Fitting a nanobody to the helices and tail of an aldolase

How does a binder grip a surface where greasy side chains sit among polar and charged ones? That was the problem posed by this site on 7,8-dihydroneopterin aldolase from Pseudomonadota. Covering nonpolar atoms generally pays, but a polar group that loses its water needs a new partner. The structures and effects described here came from a structure prediction model, and real binding may differ.

The target sequence was: MKGVVTIKGLEPETVIGCYDWEREIKQRLVIDLAMTTDFSAAAKSDDLPDALDYAAISEHVIAFVEGTNFQLLEALSAAIATEIFQNWPVFQLRIDIDKPGAVKTASSVGVSLTVDRADVL

The starting nanobody was: ELQLVESGGGLVQAGGSLTVSCAASGFTLDGLTSGWSRQAPGKERELVAAIYGEGIIDYADTVKGRFTISRDNAKNTLYLQMNSLKPEDTAMYYCAKVEITGSGLERYWGQGTQVTVSG

Structure prediction before any mutation:
Amino acid sequence: MKGVVTIKGLEPETVIGCYDWEREIKQRLVIDLAMTTDFSAAAKSDDLPDALDYAAISEHVIAFVEGTNFQLLEALSAAIATEIFQNWPVFQLRIDIDKPGAVKTASSVGVSLTVDRADVL
Amino acid sequence: ELQLVESGGGLVQAGGSLTVSCAASGFTLDGLTSGWSRQAPGKERELVAAIYGEGIIDYADTVKGRFTISRDNAKNTLYLQMNSLKPEDTAMYYCAKVEITGSGLERYWGQGTQVTVSG
């Protein structure tokens, strides 16, 4: 039984962007994750250890992103995917990263990545 | 200098077994996503087996139950044990790893080792 575990609205602050001024400040990002995983064990047992640990994933992703300094959101999204696939049993991942206020005429700009674990190699 | 060097390929009879290995130099395999891919003549390269980071392991459906991937961190070497080999397993086998850099996610491949299954 495959299902999707979601985390919405992670808000790390990190260095992101190509402009010289962006290299000197931290910007807030808004990150949503949709993680496809096997629900079978947790659905049968109702036991916490059988479920995907979204609290641990949230903490890891925040800490990881805050330690990076990528120029491109595309590169950051690929790095986040690799971190999740390396540490948790996630088969497919959708990542949305929004950069609020980056373009004055838009409320936010961002990227969306959908990737299977096997595509990392 | 970063290198992945595959070895252990050869000719083996159908139903036989073979182990291929990949020695890494210039970097440490421990904690990295690494694996084996193969390419048969006239076909696209396909993932065979992978170790993701802390030891989450994937196998292609076509090799599941027959192949075993392992990593010896002390020897900085990745292994693929292949049992119950079939002629369809004939291919060039490549060791691969993934690195996260300032420019994003980069994949590296070795030069490959040929596995030929007859009969």

Residues are numbered sequentially along each chain, without an antibody numbering scheme. At the start, the nanobody's CDR1 loop met target Q86, CDR2 met target W88 and R117, and CDR3 reached from target F70 to the terminal L121, which framework residues also covered. All mutations were in the nanobody, and each mutant was compared with the parent sequence, the best design up to that point.

The first mutant combined L32S in CDR1 with G102P in CDR3. L32 had only grazed target Q86, and G102 target F70. The pair was predicted to strengthen binding greatly and became the parent sequence. S32 stayed peripheral, while P102 formed a backbone-to-backbone hydrogen bond with target N69. The backbone of binder T33 also bonded to target Q86, and binder L105 settled against target A78 and T82. Proline may have stiffened the loop in a useful shape, though neither mutation was tested alone.

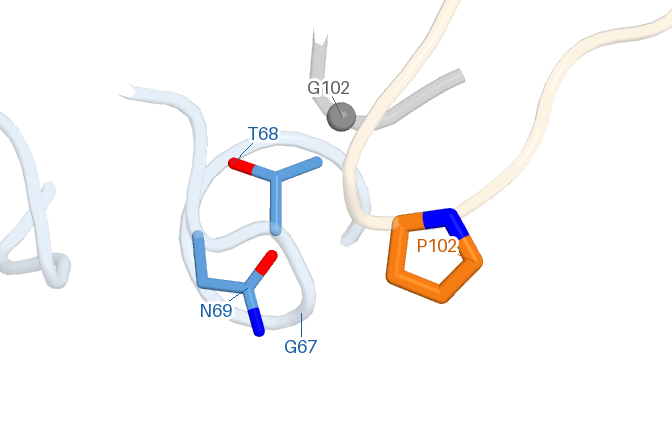
G102P near target G67, T68 and N69, with the old binder laid onto the new pose, the old side chain gray, the new one orange and target residues blue. Here and below, any dashes link polar atoms that lie close in one sampled model; a bond that most other predictions lack is treated as absent in the text.

G104S changed a CDR3 glycine that lay just within reach of target F70. It was computed to be favorable and was kept. Serine made no more contact than glycine had, so the contacts did not explain the gain.

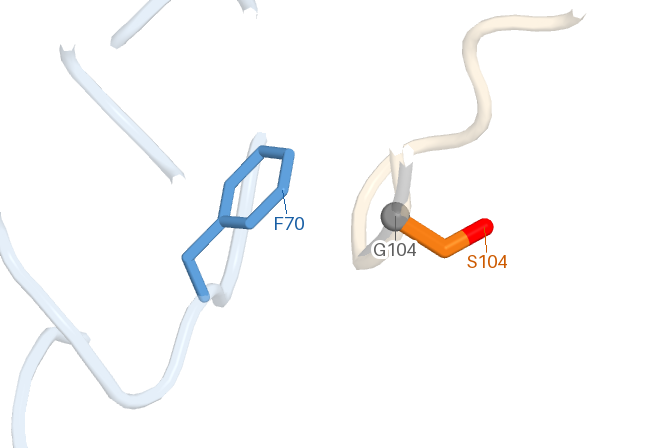
G104S beside target F70.

A96Y and I100R came together in CDR3. A96 had brushed target L121, while I100 rested on target F64, T82 and E83. This mutant was far less likely to bind, by the model, and was dropped. It could not be placed reliably on the target. A charge on a largely nonpolar patch, or crowding at position 96, could have been responsible.

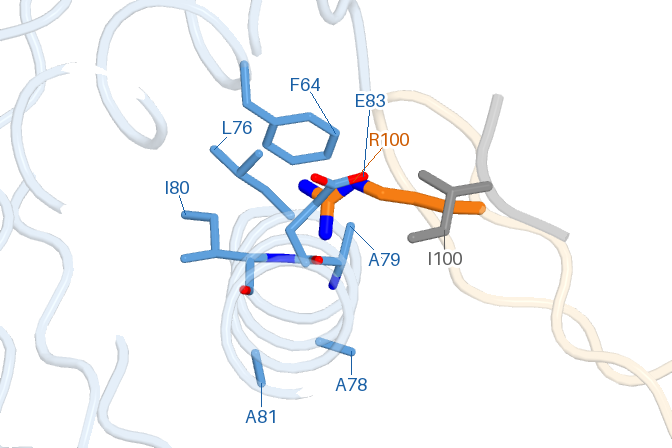
I100R laid onto the earlier design's pose, near target F64, A79 and E83.

A50F in CDR2 was paired with S103Y in CDR3. Both original residues made only faint contact, A50 with target L121 and S103 with target N69 and F70. The mutations were predicted to impair binding severely. No dependable complex emerged, perhaps because one or both rings lacked room.

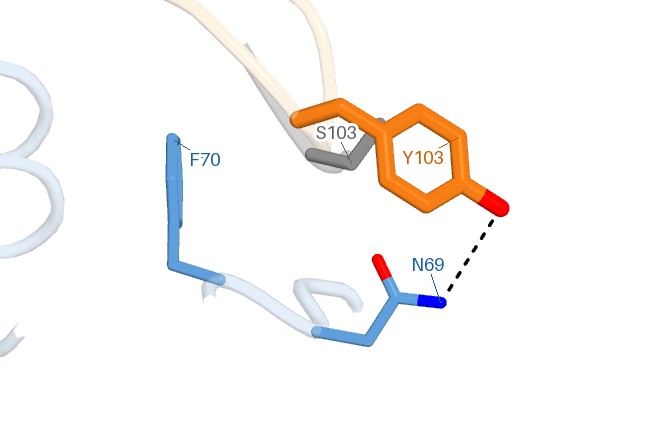
S103Y beside target N69 and F70.

S34L altered a CDR1 residue at the edge of target L121, and I100Q replaced the isoleucine lying on target F64, T82 and E83. Together they were computed to be highly unfavorable. L34 added little, and Q100 stayed on the patch with a hydrogen bond to target E83, but binder T33 lost its backbone bond to target Q86. Burying an amide may have been costly, or leucine may have disturbed CDR1.

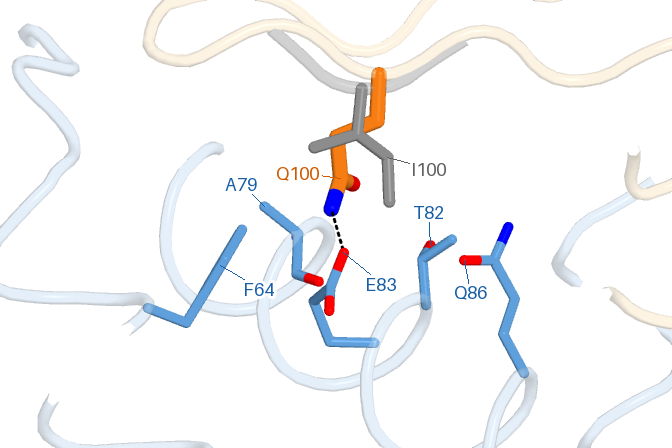
I100Q among target F64, A79, T82, E83 and Q86.

Another mutant replaced the same isoleucine through I100F, adding A96S at the alanine that skimmed target L121. Predicted binding weakened sharply. Yet both new residues kept their predecessors' partners, and binder S103 gained contact with target N69, so the contacts offered no clear reason.

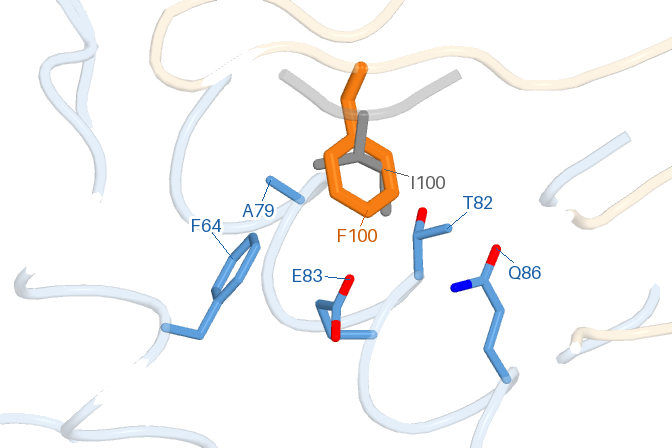
I100F among target F64, A79, T82, E83 and Q86.

T33L came with P102I. T33 had hydrogen-bonded to target Q86 through both backbone and side chain while touching target L121, and P102 held the backbone bond to target N69. By the model, binding became much less likely. I102 preserved its bond, but L33 traded the Q86 bonds for nonpolar contact with target V120 and L121. Losing threonine's polar grip, proline's rigidity or both probably mattered.

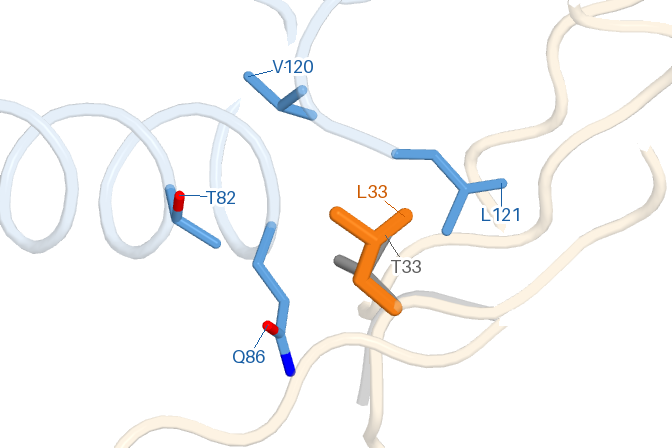
T33L near target T82, Q86, V120 and L121.

Y52Q and P102Y changed the CDR2 tyrosine that lay against target R117 and bonded to its backbone, along with the proline bonded to target N69. The combination was predicted to weaken binding greatly. The model found no convincing arrangement, possibly because two separate footholds had been disturbed at once.

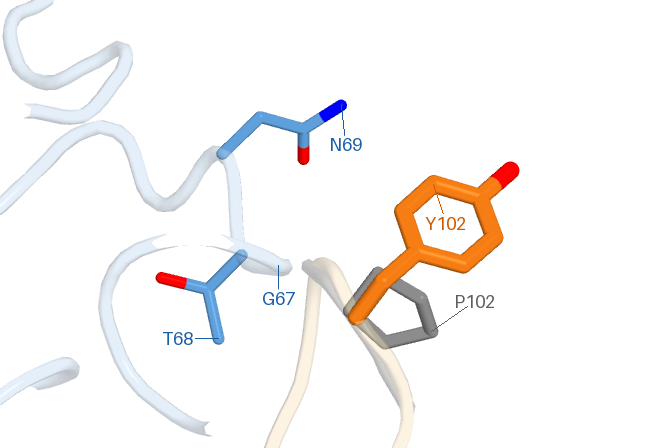
P102Y near target G67, T68 and N69.

T33Y and Y52L replaced the hydrogen-bonding partners of target Q86 and R117, respectively. The result was computed to be strongly unfavorable. Both new residues touched target F85, Q86 and R117, and Y33 even bonded to the R117 backbone, but threonine's bonds to Q86 were gone. Broader contact apparently could not replace the original geometry.

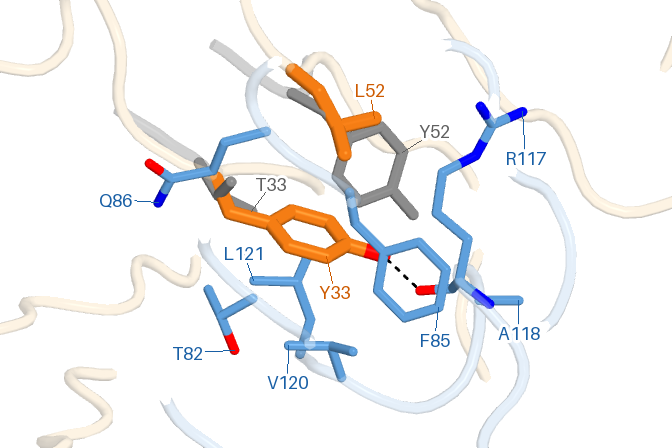
T33Y and Y52L near target F85, Q86, R117, V120 and L121.

G31S, at a CDR1 glycine marginally touching target Q86, was combined with T33L, at the threonine bonded to that same glutamine. This pair was predicted to impair binding. S31 remained marginal, and L33 contacted target Q86, V120 and L121 without hydrogen bonds. That added to the suspicion that threonine's bonds mattered, although T33 was never changed alone.

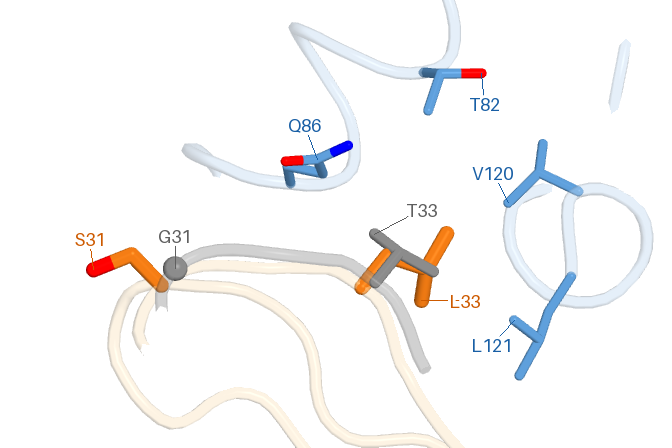
T33L and G31S near target T82, Q86, V120 and L121.

R107I replaced a CDR3 arginine that hydrogen-bonded to the backbone of target V120. Predicted binding was about the same, and the parent sequence stayed. I107 leaned on target L121 and binder I56 reached target P89, so nonpolar contact may have offset the missing bond.

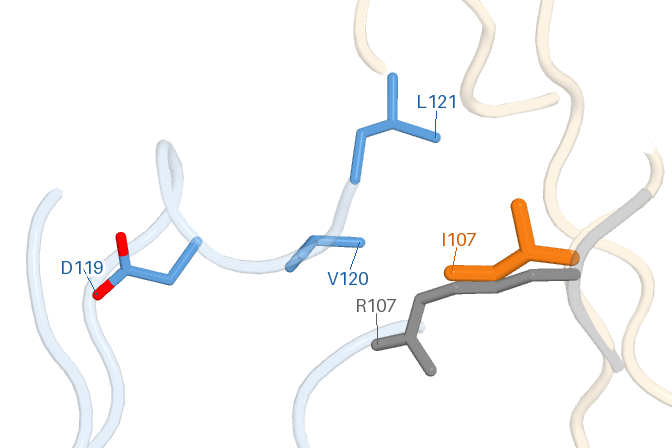
R107I beside target D119, V120 and L121.

D58W changed the CDR2 aspartate that formed a salt bridge with target R117. It was computed to be roughly neutral and was not kept. Tryptophan lay against target R117 and A118, suggesting that a broad ring could stand in for the charge pair.

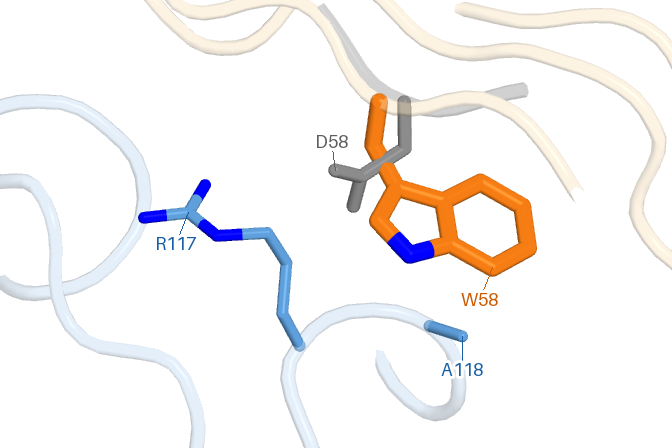
D58W beside target R117 and A118.

G53Q in CDR2 was tested with R107F. G53 had scarcely met target Q86, whereas R107 bonded to the target V120 backbone. The model made this mutant far less likely to bind. Q53 gained contact with Q86, but F107 hardly reached V120. Unlike isoleucine, phenylalanine seemed to offer little in return for the lost bond, though giving up glycine's flexibility could also have hurt.

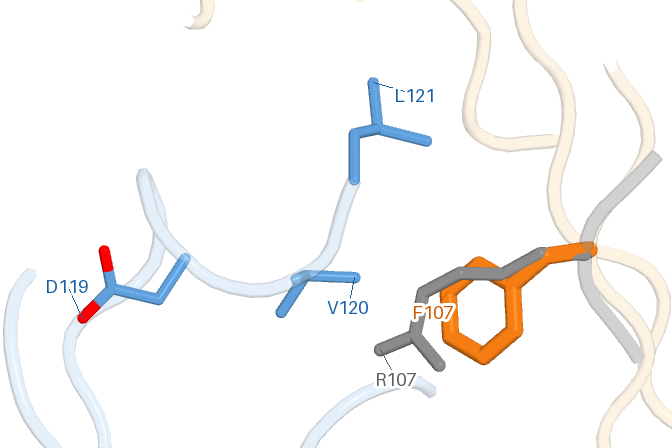
R107F beside target D119, V120 and L121.

Y52D, on its own, replaced the tyrosine that rested on target R117 and bonded to its backbone. It was predicted to impair binding heavily. D52 formed a salt bridge with R117, but binder D58 lost its own, and binder T33 lost its hydrogen bonds to target Q86. The tyrosine probably supported a wider network that a short acid could not maintain.

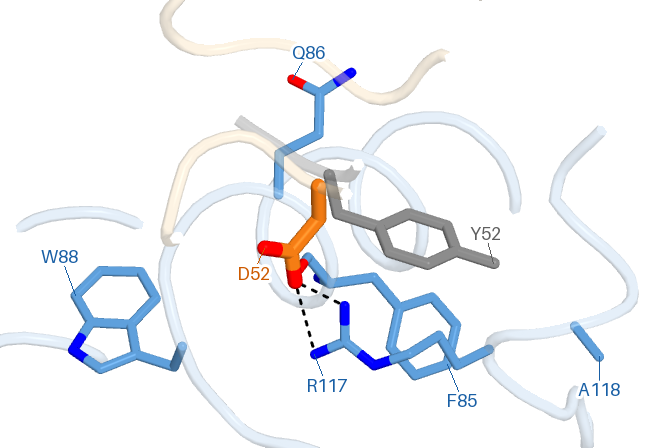
Y52D near target F85, Q86, W88, R117 and A118.

G55T in CDR2 accompanied L105Y in CDR3. G55 had no consistent target contact, and L105 sat on target A78 and T82. These mutations were predicted to improve binding, and both entered the parent sequence. Y105 covered target A78 and A79 and hydrogen-bonded to target T82, while binder I100 exchanged target E83 for A79. Tyrosine plausibly suited small alanines beside a hydroxyl, though T55, still without a steady partner, may have helped indirectly.

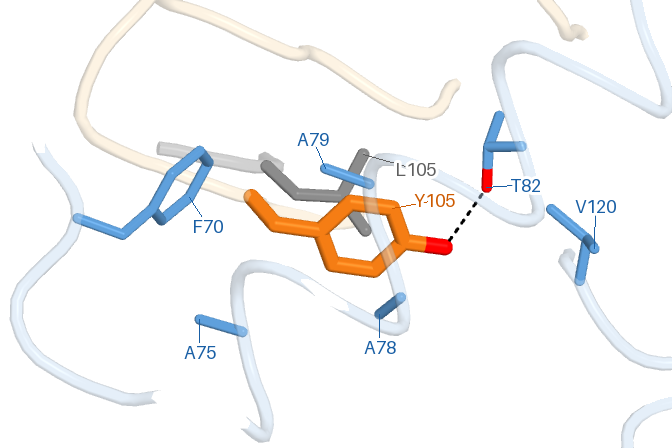
L105Y near target F70, A75, A78, A79 and T82.

E54H changed a CDR2 glutamate on the fringe of target Q86. Computed binding hardly moved, and the mutation was not adopted. Histidine stayed equally peripheral, which probably left it little to contribute.

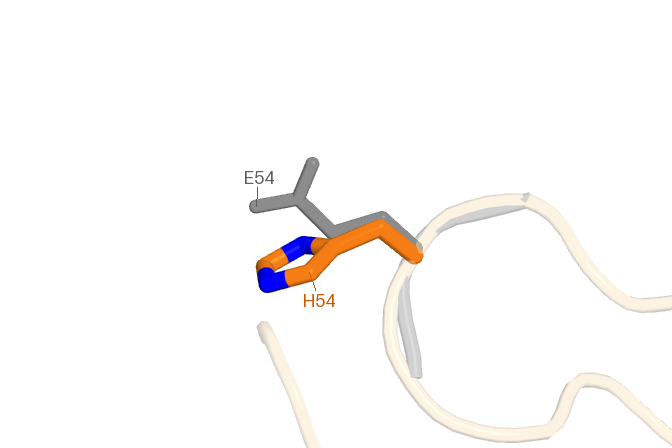
E54H, with no target residue close enough to be drawn.

E54Q swapped the same glutamate, in light contact with target Q86, for its neutral amide. The mutant was about as likely to bind, by the model, so the parent sequence stood. Glutamine also only grazed Q86, suggesting that charge mattered little here.

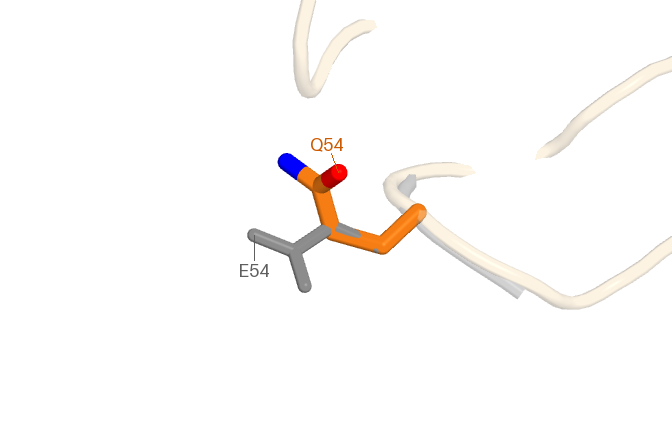
E54Q, with no target residue near enough to be shown.

The best design overall carried L32S, G55T, G102P, G104S and L105Y. It had a confidently modelled interface and was predicted to be far more likely to bind than the start.

Its sequence was: ELQLVESGGGLVQAGGSLTVSCAASGFTLDGSTSGWSRQAPGKERELVAAIYGETIIDYADTVKGRFTISRDNAKNTLYLQMNSLKPEDTAMYYCAKVEITPSSYERYWGQGTQVTVSG

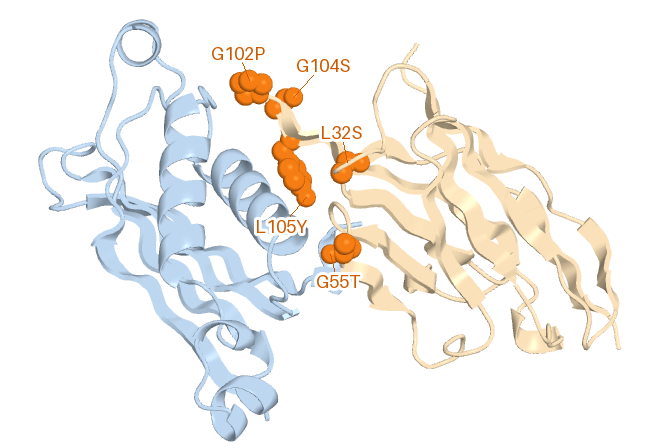
The final complex, with the target pale blue, the binder pale orange and side chains that differ from the start as orange spheres.

The predictions favored a binder with a small hydroxyl-bearing residue, T33, bonding to target Q86, and an aromatic one, Y52, holding target R117. In CDR3, they favored aliphatic I100 on target F64, A79 and T82, proline at 102 with its backbone bonded to target N69, serine over glycine at 104, and tyrosine at 105 across the target's helical alanines. Binder L47 and I56 supplied nonpolar cover for target L121 and W88, respectively.

The model tolerated histidine or glutamine at binder position 54, and nonpolar contact in place of a polar bond with W58 or I107. It disfavored aspartate at 52 and every mutant that replaced T33, Y52, I100 or P102, although most of that evidence came from paired mutations. The predictions also argued against putting large rings at small binder positions such as 50, 96 and 103, again tested only in pairs, and against adding contact at the expense of the hydrogen bonds between binder T33 and target Q86.